# Substitutions in a minibinder against a CarD family transcriptional regulator

## Sequences and site

Target, a bacterial CarD family transcriptional regulator: MFEKGDYIVYGTTGVCQIEDITTMDPLQTGSGRLFYVLLPSSQKGGKIFTPTDSTKNYMRKVLNHDEAEQLIREIPDIKELWIANEKQREDLYKTCMKSGDCRQWIRIIKTLYLRKLQRNAQGKRITAVDEKYLRMAEDCLYSELSAALGLPKEQMVDYIGERIEELK

Starting design, a 67-residue minibinder: SKAERLAARRLRRLRHARLLILMLNGSENPEEIAAQFVALFIPEDARENAREDARENGIEVEDDDDE

In silico complex, binder last:
Amino acid sequence: MFEKGDYIVYGTTGVCQIEDITTMDPLQTGSGRLFYVLLPSSQKGGKIFTPTDSTKNYMRKVLNHDEAEQLIREIPDIKELWIANEKQREDLYKTCMKSGDCRQWIRIIKTLYLRKLQRNAQGKRITAVDEKYLRMAEDCLYSELSAALGLPKEQMVDYIGERIEELK
Amino acid sequence: SKAERLAARRLRRLRHARLLILMLNGSENPEEIAAQFVALFIPEDARENAREDARENGIEVEDDDDE
Repeated sequence: MFEKGDYIVYGTTGVCQIEDITTMDPLQTGSGRLFYVLLPSSQKGGKIFTPTDSTKNYMRKVLNHDEAEQLIREIPDIKELWIANEKQREDLYKTCMKSGDCRQWIRIIKTLYLRKLQRNAQGKRITAVDEKYLRMAEDCLYSELSAALGLPKEQMVDYIGERIEELK
Repeated sequence: SKAERLAARRLRRLRHARLLILMLNGSENPEEIAAQFVALFIPEDARENAREDARENGIEVEDDDDE
């Protein structure tokens, strides 16, 4: 059970803050349920209302500082996705994004940038689908690390790069 | 100013390219990957600069399609 003020990862929305926990009876059954009121870090969709016992979307606490630092150290060793069937490419991206697993987000990022390089070598630009998932995965990763480290999101690219470079 | 926007955009791209190179350093050929990112970055930056220049001169420019 999360508490008011907690930062969580919620489905493919990414980082949200629990603004409130309140009883609601939207179907007017006479027996209210406990709902989280979520405020997405992006602010794009407005507030989200979800039952505290819902299993429709993955929910977890944002990484703590030490977990975020450890994740950053792991980034170079995380392998890109193996895609055996191009027809399954987008479904695999969807599954990885829905998992709420930041390591899966990193795999998407690596996979799509390698694909972008490959397509550029053929004189092609990346597809709209690839662009969508790349943006989603980067937004989720940088938002979570920003929250976990207590640093502005726009500093994440430099921060992560500096930490990885220190491993050498 | 236009000059400041162009400089900021270029810097963001360079910082992002550096991170991607570091993230992919465990790959087969990191120097080749770095060269490929530089080659990718230059055309994108030039395209955006040309689009900005065209709009300042009143020329309408369509965005490239992704395929």

The site lay mainly on helices of the target, and the binder met it with two helices of its own. On binder helix 1, L19 rested against target Y142, V157 and I160, L20 against Y113, L22 against G161, M23 against I75 and K110, and L24 against K110 and L114. Polar contacts bordered this hydrophobic cluster: binder R15 and R18 formed salt bridges with target D158 and E165, respectively, and binder H16 hydrogen-bonded to target E138. On binder helix 2, Q36, F37 and L40 together covered target Y113, K116, L117 and N120, while binder E44 paired with target K116.

All structures and effects on binding described here were predicted computationally, and none was measured. Each mutant was made from the running best, initially the starting design, and compared with it. Substitutions always refer to the binder.

## Helix 1 and the C-terminus

The double mutant R15F/L19V was predicted to bind more weakly than the starting design. Binder R15 had formed a salt bridge with target D158, and L19 had packed against target Y142, V157 and I160. Phenylalanine cannot pair with a carboxylate, and valine has a shorter reach than leucine, so either substitution could have been responsible. The mutant could not be placed reliably on the target, which left its contacts unknown.

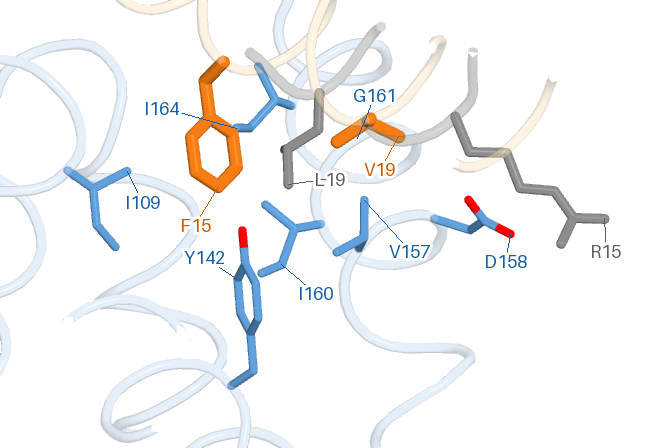
R15F and L19V are shown near target Y142, V157, D158 and I160, with old side chains in gray, new ones in orange and target residues in blue. In every panel, a dashed line is a polar contact in that particular model; the text counts only contacts that most of the models share.

E67D left predicted binding about the same and was not kept. Neither glutamate nor aspartate at the binder's C-terminus made a lasting contact with the target, so shortening the side chain while keeping its charge presumably had little to disturb.

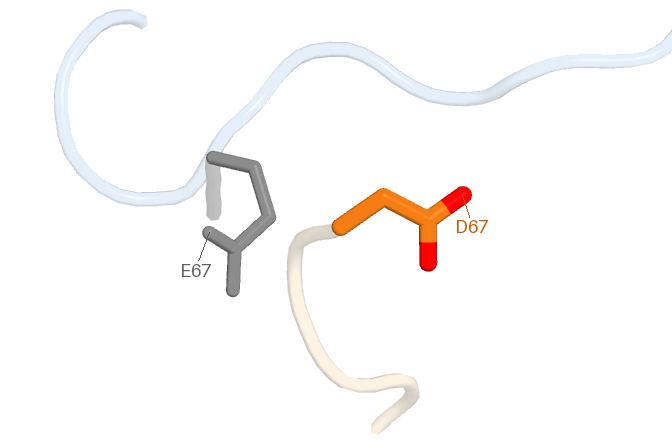
E67D is shown with the old binder overlaid on the new pose and no target residue near enough to be drawn.

With L22R, the binder was predicted to bind more weakly. The leucine had lain against target G161, where the absence of a side chain lets a partner approach the helix backbone closely. A long, charged arginine may have been hard to accommodate there, although no dependable model of the complex was obtained.

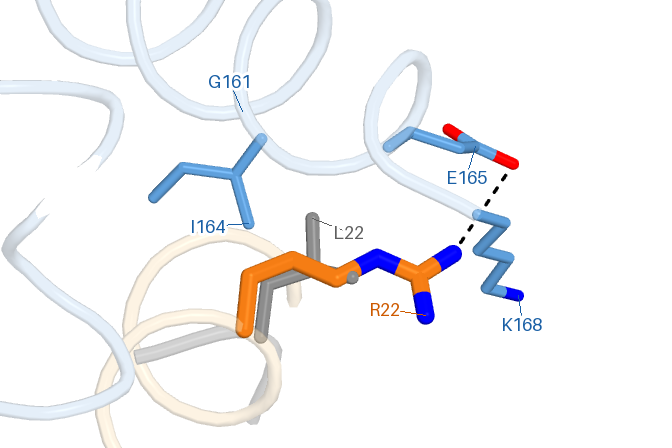
L22R is shown with target G161, I164, E165 and K168.

The L24D mutant was predicted to bind about as tightly as the starting design and was not carried forward. Binder L24 had packed against target K110 and L114. An aspartate might have offset lost hydrophobic contact through attraction to the lysine, but the mutant's position on the target was uncertain, and the contacts did not explain the result.

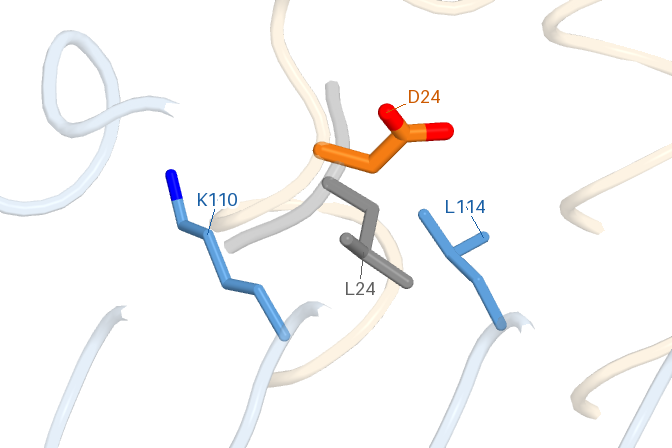
L24D is shown with target K110 and L114.

Weaker binding was predicted for L22F. The substitution preserved the hydrophobic character of the residue facing target G161 but replaced leucine with a larger, rigid ring. No reliable binding arrangement emerged. Taken with L22R, the result suggested that bulk was a difficulty at this position even without a charge.

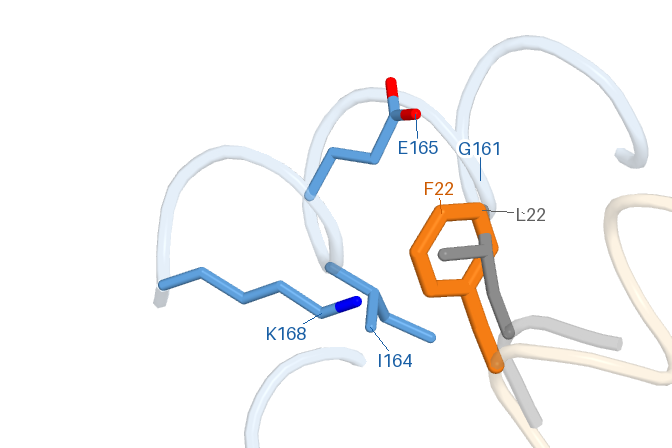
L22F is shown beside target G161, I164, E165 and K168.

The L22Y/R47H mutant was predicted to bind more weakly, leaving the starting design as the running best. Binder L22 had contacted target G161, whereas R47, on helix 2, had no persistent partner. The mutant's contacts could not be assigned. Tyrosine was the likelier cause, given the result with phenylalanine, but R47H was not tested alone.

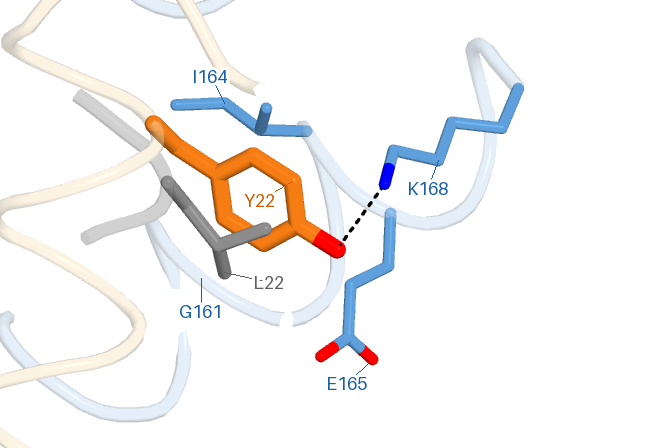
L22Y is shown next to target G161, I164, E165 and K168.

Together, L20M and M23F made no appreciable difference to predicted binding and were not retained. Binder M20 kept the contact with target Y113 and also reached I109. Binder F23 preserved the methionine's packing against target I75 and K110 and its backbone hydrogen bond to K110, while adding I109 and L141. This region thus appeared to accept other hydrophobic side chains, although broader contact brought no predicted gain.

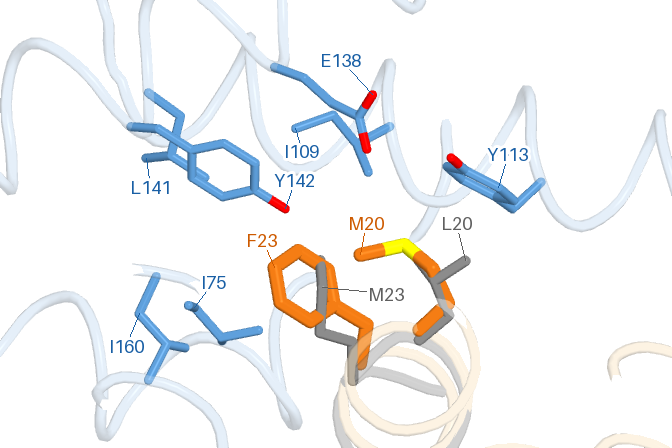
L20M and M23F are shown among target residues including I75, I109, Y113 and L141.

## The loop after helix 1

The N25S mutant was predicted to bind far more tightly and became the running best. Position 25, in the loop following helix 1, was peripheral both before and after: asparagine had only grazed target K168, and serine only grazed P76. Elsewhere, binder I33 gained packing against target L114, and binder R51 came near target R125, a pairing of like charges that would not be expected to help. The smaller serine may have let the loop and its flanking helices settle better on the target, but its own contacts did not account for so large an effect.

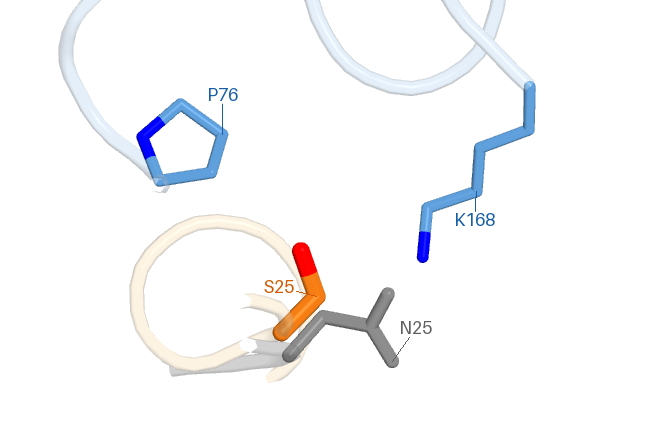
N25S is shown with target P76 and K168.

## The central face of helix 1

Combining L22P with M23I gave a mutant predicted to bind far more weakly than the running best. In the N25S design, binder L22 packed against target G161, I164 and E165, while M23 contacted target I75 and made a backbone hydrogen bond to K110. The mutant yielded no trustworthy complex. Proline lacks the amide hydrogen needed within a helix, and β-branched isoleucine favors helices less than methionine does, so distortion of helix 1 was plausible. The two effects were not separated.

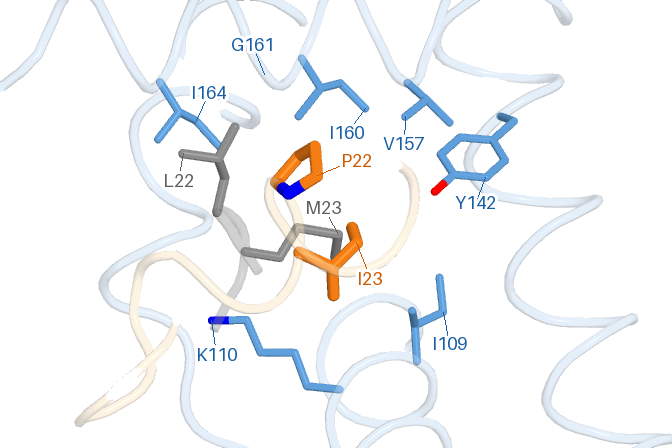
L22P and M23I are shown with target residues including K110, I160, G161 and I164.

H16S weakened predicted binding. The histidine had packed against target Y113 and hydrogen-bonded to E138, whereas serine made only a glancing contact with V157. Binder D64 also lost its packing against target R125. Although serine can form hydrogen bonds, it was probably too short to reach the glutamate, and it had no ring to set against the tyrosine.

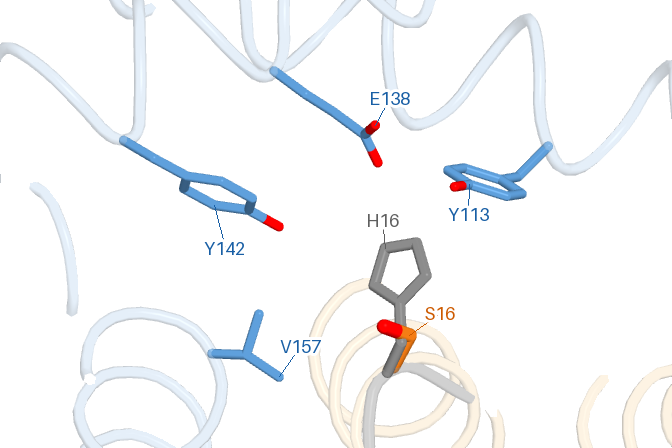
H16S is shown with target Y113, E138, Y142 and V157.

The L19A/D64P mutant was predicted to bind more weakly. Where L19 had contacted target Y142, V157 and I160, alanine retained only V157. In the binder's tail, P64 still lay against target R125 but lacked the aspartate's salt bridge. Binder H16 also lost its contacts with target Y113 and E138, and new packing of binder R15 on target D158 and binder M23 on target I160 apparently did not compensate. Both an underfilled hydrophobic patch and the lost charge pair could have contributed.

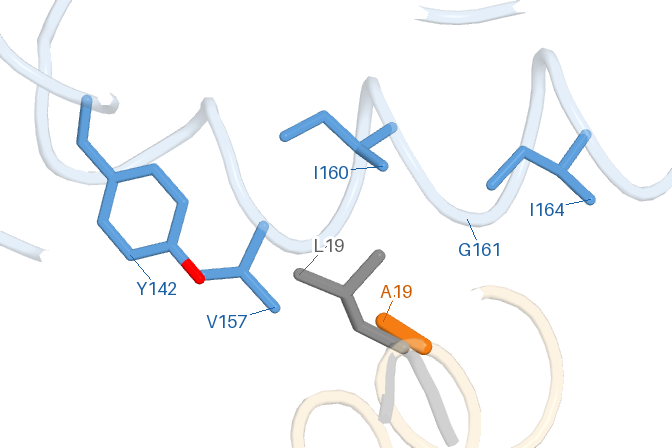
L19A is shown with target Y142, V157, I160, G161 and I164.

For L19Y, much weaker binding was predicted, and the N25S design remained the running best. Tyrosine kept the leucine's contacts with target Y142, V157 and I160 and added a hydrogen bond to Y142, but binder H16 lost its hydrogen bond to target E138. The larger, more polar side chain may have fitted the patch poorly and displaced the histidine one turn away. The same bond had been lost in the mutant carrying alanine, suggesting that the size of residue 19 influenced how H16 sat.

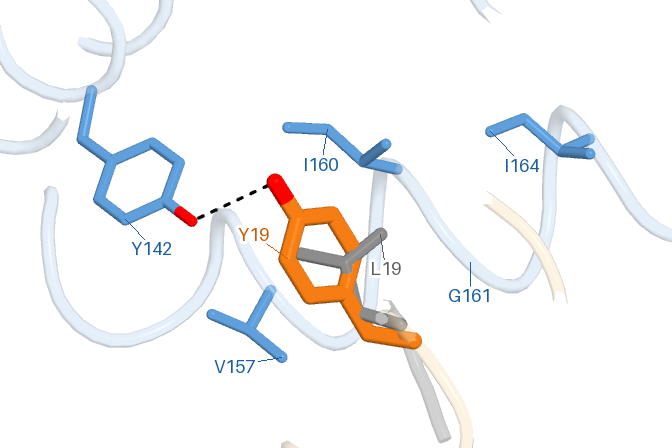
L19Y is shown against target Y142, V157, I160, G161 and I164.

## The interface rim and the acidic tail

The L24F/P43T mutant was predicted to bind more tightly, and both substitutions joined N25S in the running best. Binder F24 packed against target K110 and L114, as leucine had. On helix 2, P43 had made no stable contact, and T43 only brushed target N120. Binder L19 meanwhile lost its contact with target Y142. The aromatic ring may have covered L114 and the aliphatic part of K110 more fully, or removing proline may have relaxed helix 2. Neither substitution was tested alone, and the neutral result for L24D cautioned against crediting hydrophobicity at position 24.

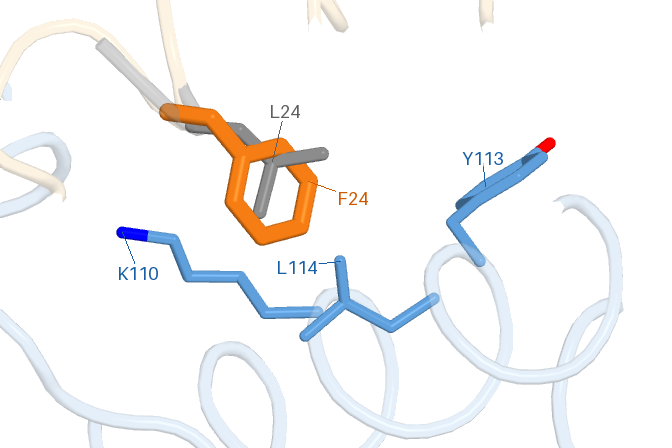
L24F is shown with target K110, Y113 and L114.

Predicted binding was essentially unchanged by D64E, which was not kept. In the running best, this tail residue made only marginal contact with target R125, and glutamate did the same. The charge was conserved, and the extra methylene evidently added little.

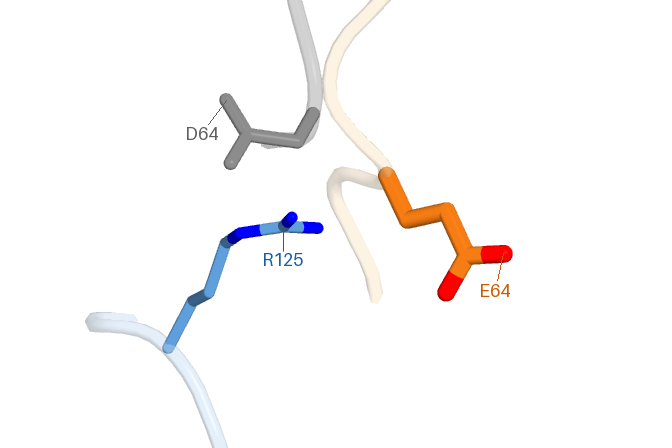
D64E is shown with target R125.

The L22T mutant was predicted to bind about as tightly as the running best, and leucine was retained. Threonine gave up the contact with target G161 but still packed against I164 and E165. Tolerance of a small, partly polar residue fitted the idea that bulk had hindered arginine, phenylalanine and tyrosine here, although those had been tested in the starting design.

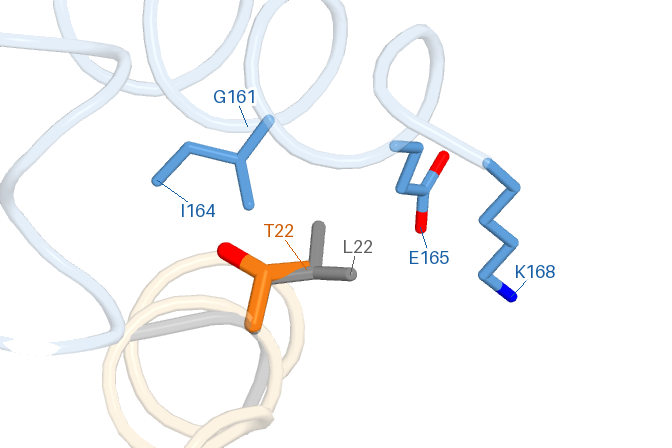
L22T is shown near target G161, I164, E165 and K168.

D65Q had no clear effect on predicted binding and was not adopted. The aspartate had no consistent partner, whereas glutamine packed against target A128 and E131 and hydrogen-bonded to E131. Nearby, binder D63 and D66 gained backbone-mediated hydrogen bonds with target R125, and D66 formed a salt bridge with target R119. Such exposed contacts may have been worth little once the cost of desolvating and ordering a flexible tail was paid.

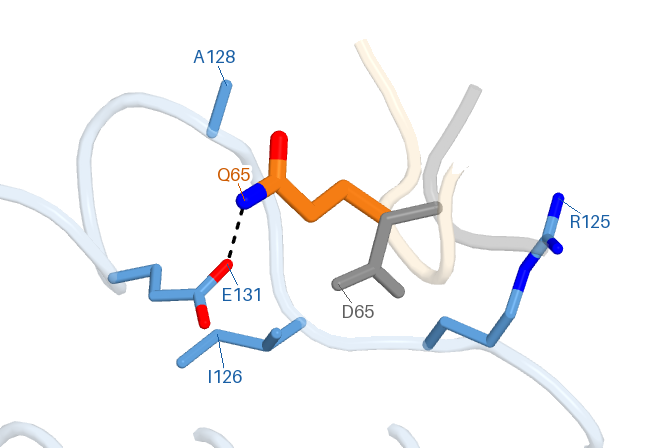
D65Q is shown with target R125, I126, A128 and E131.

## The whole interface

The best design overall carried L24F, N25S and P43T and was predicted to bind far more tightly than the starting design. Its interface was modelled with confidence.

Final design: SKAERLAARRLRRLRHARLLILMFSGSENPEEIAAQFVALFITEDARENAREDARENGIEVEDDDDE

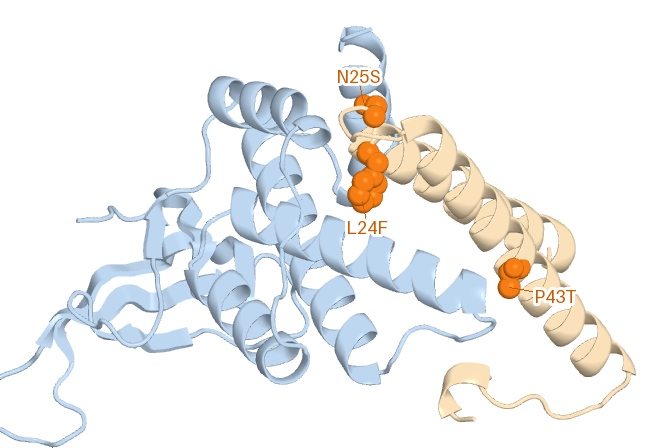
The final complex is shown with the target in pale blue, the binder in pale orange and the side chains introduced by L24F, N25S and P43T as orange spheres.

The predictions favored a binder with a closely fitted hydrophobic face on helix 1. Leucine was preferred at position 19, against target V157 and I160, and a side chain of modest size, leucine or threonine, at position 22, beside target G161, I164 and E165. Positions 20 and 23, facing target Y113 and I75, accepted either hydrophobic pair tested. Binder F24, I33, Q36, F37 and L40 covered the target helix running from K110 to N120. Among polar residues, histidine was favored over serine at position 16, where it reached target E138. Binder R15, R18 and E44 complemented target D158, E165 and K116, respectively, although these salt bridges were not tested individually.

The predictions also favored serine at loop position 25, which gave the largest gain despite scarcely meeting the target, and F24 together with T43. They disfavored bulky residues at position 22, tyrosine at position 19, and the double mutants that shortened residue 19 or put proline into helix 1. Conservative changes and added contacts in the acidic tail brought no predicted benefit.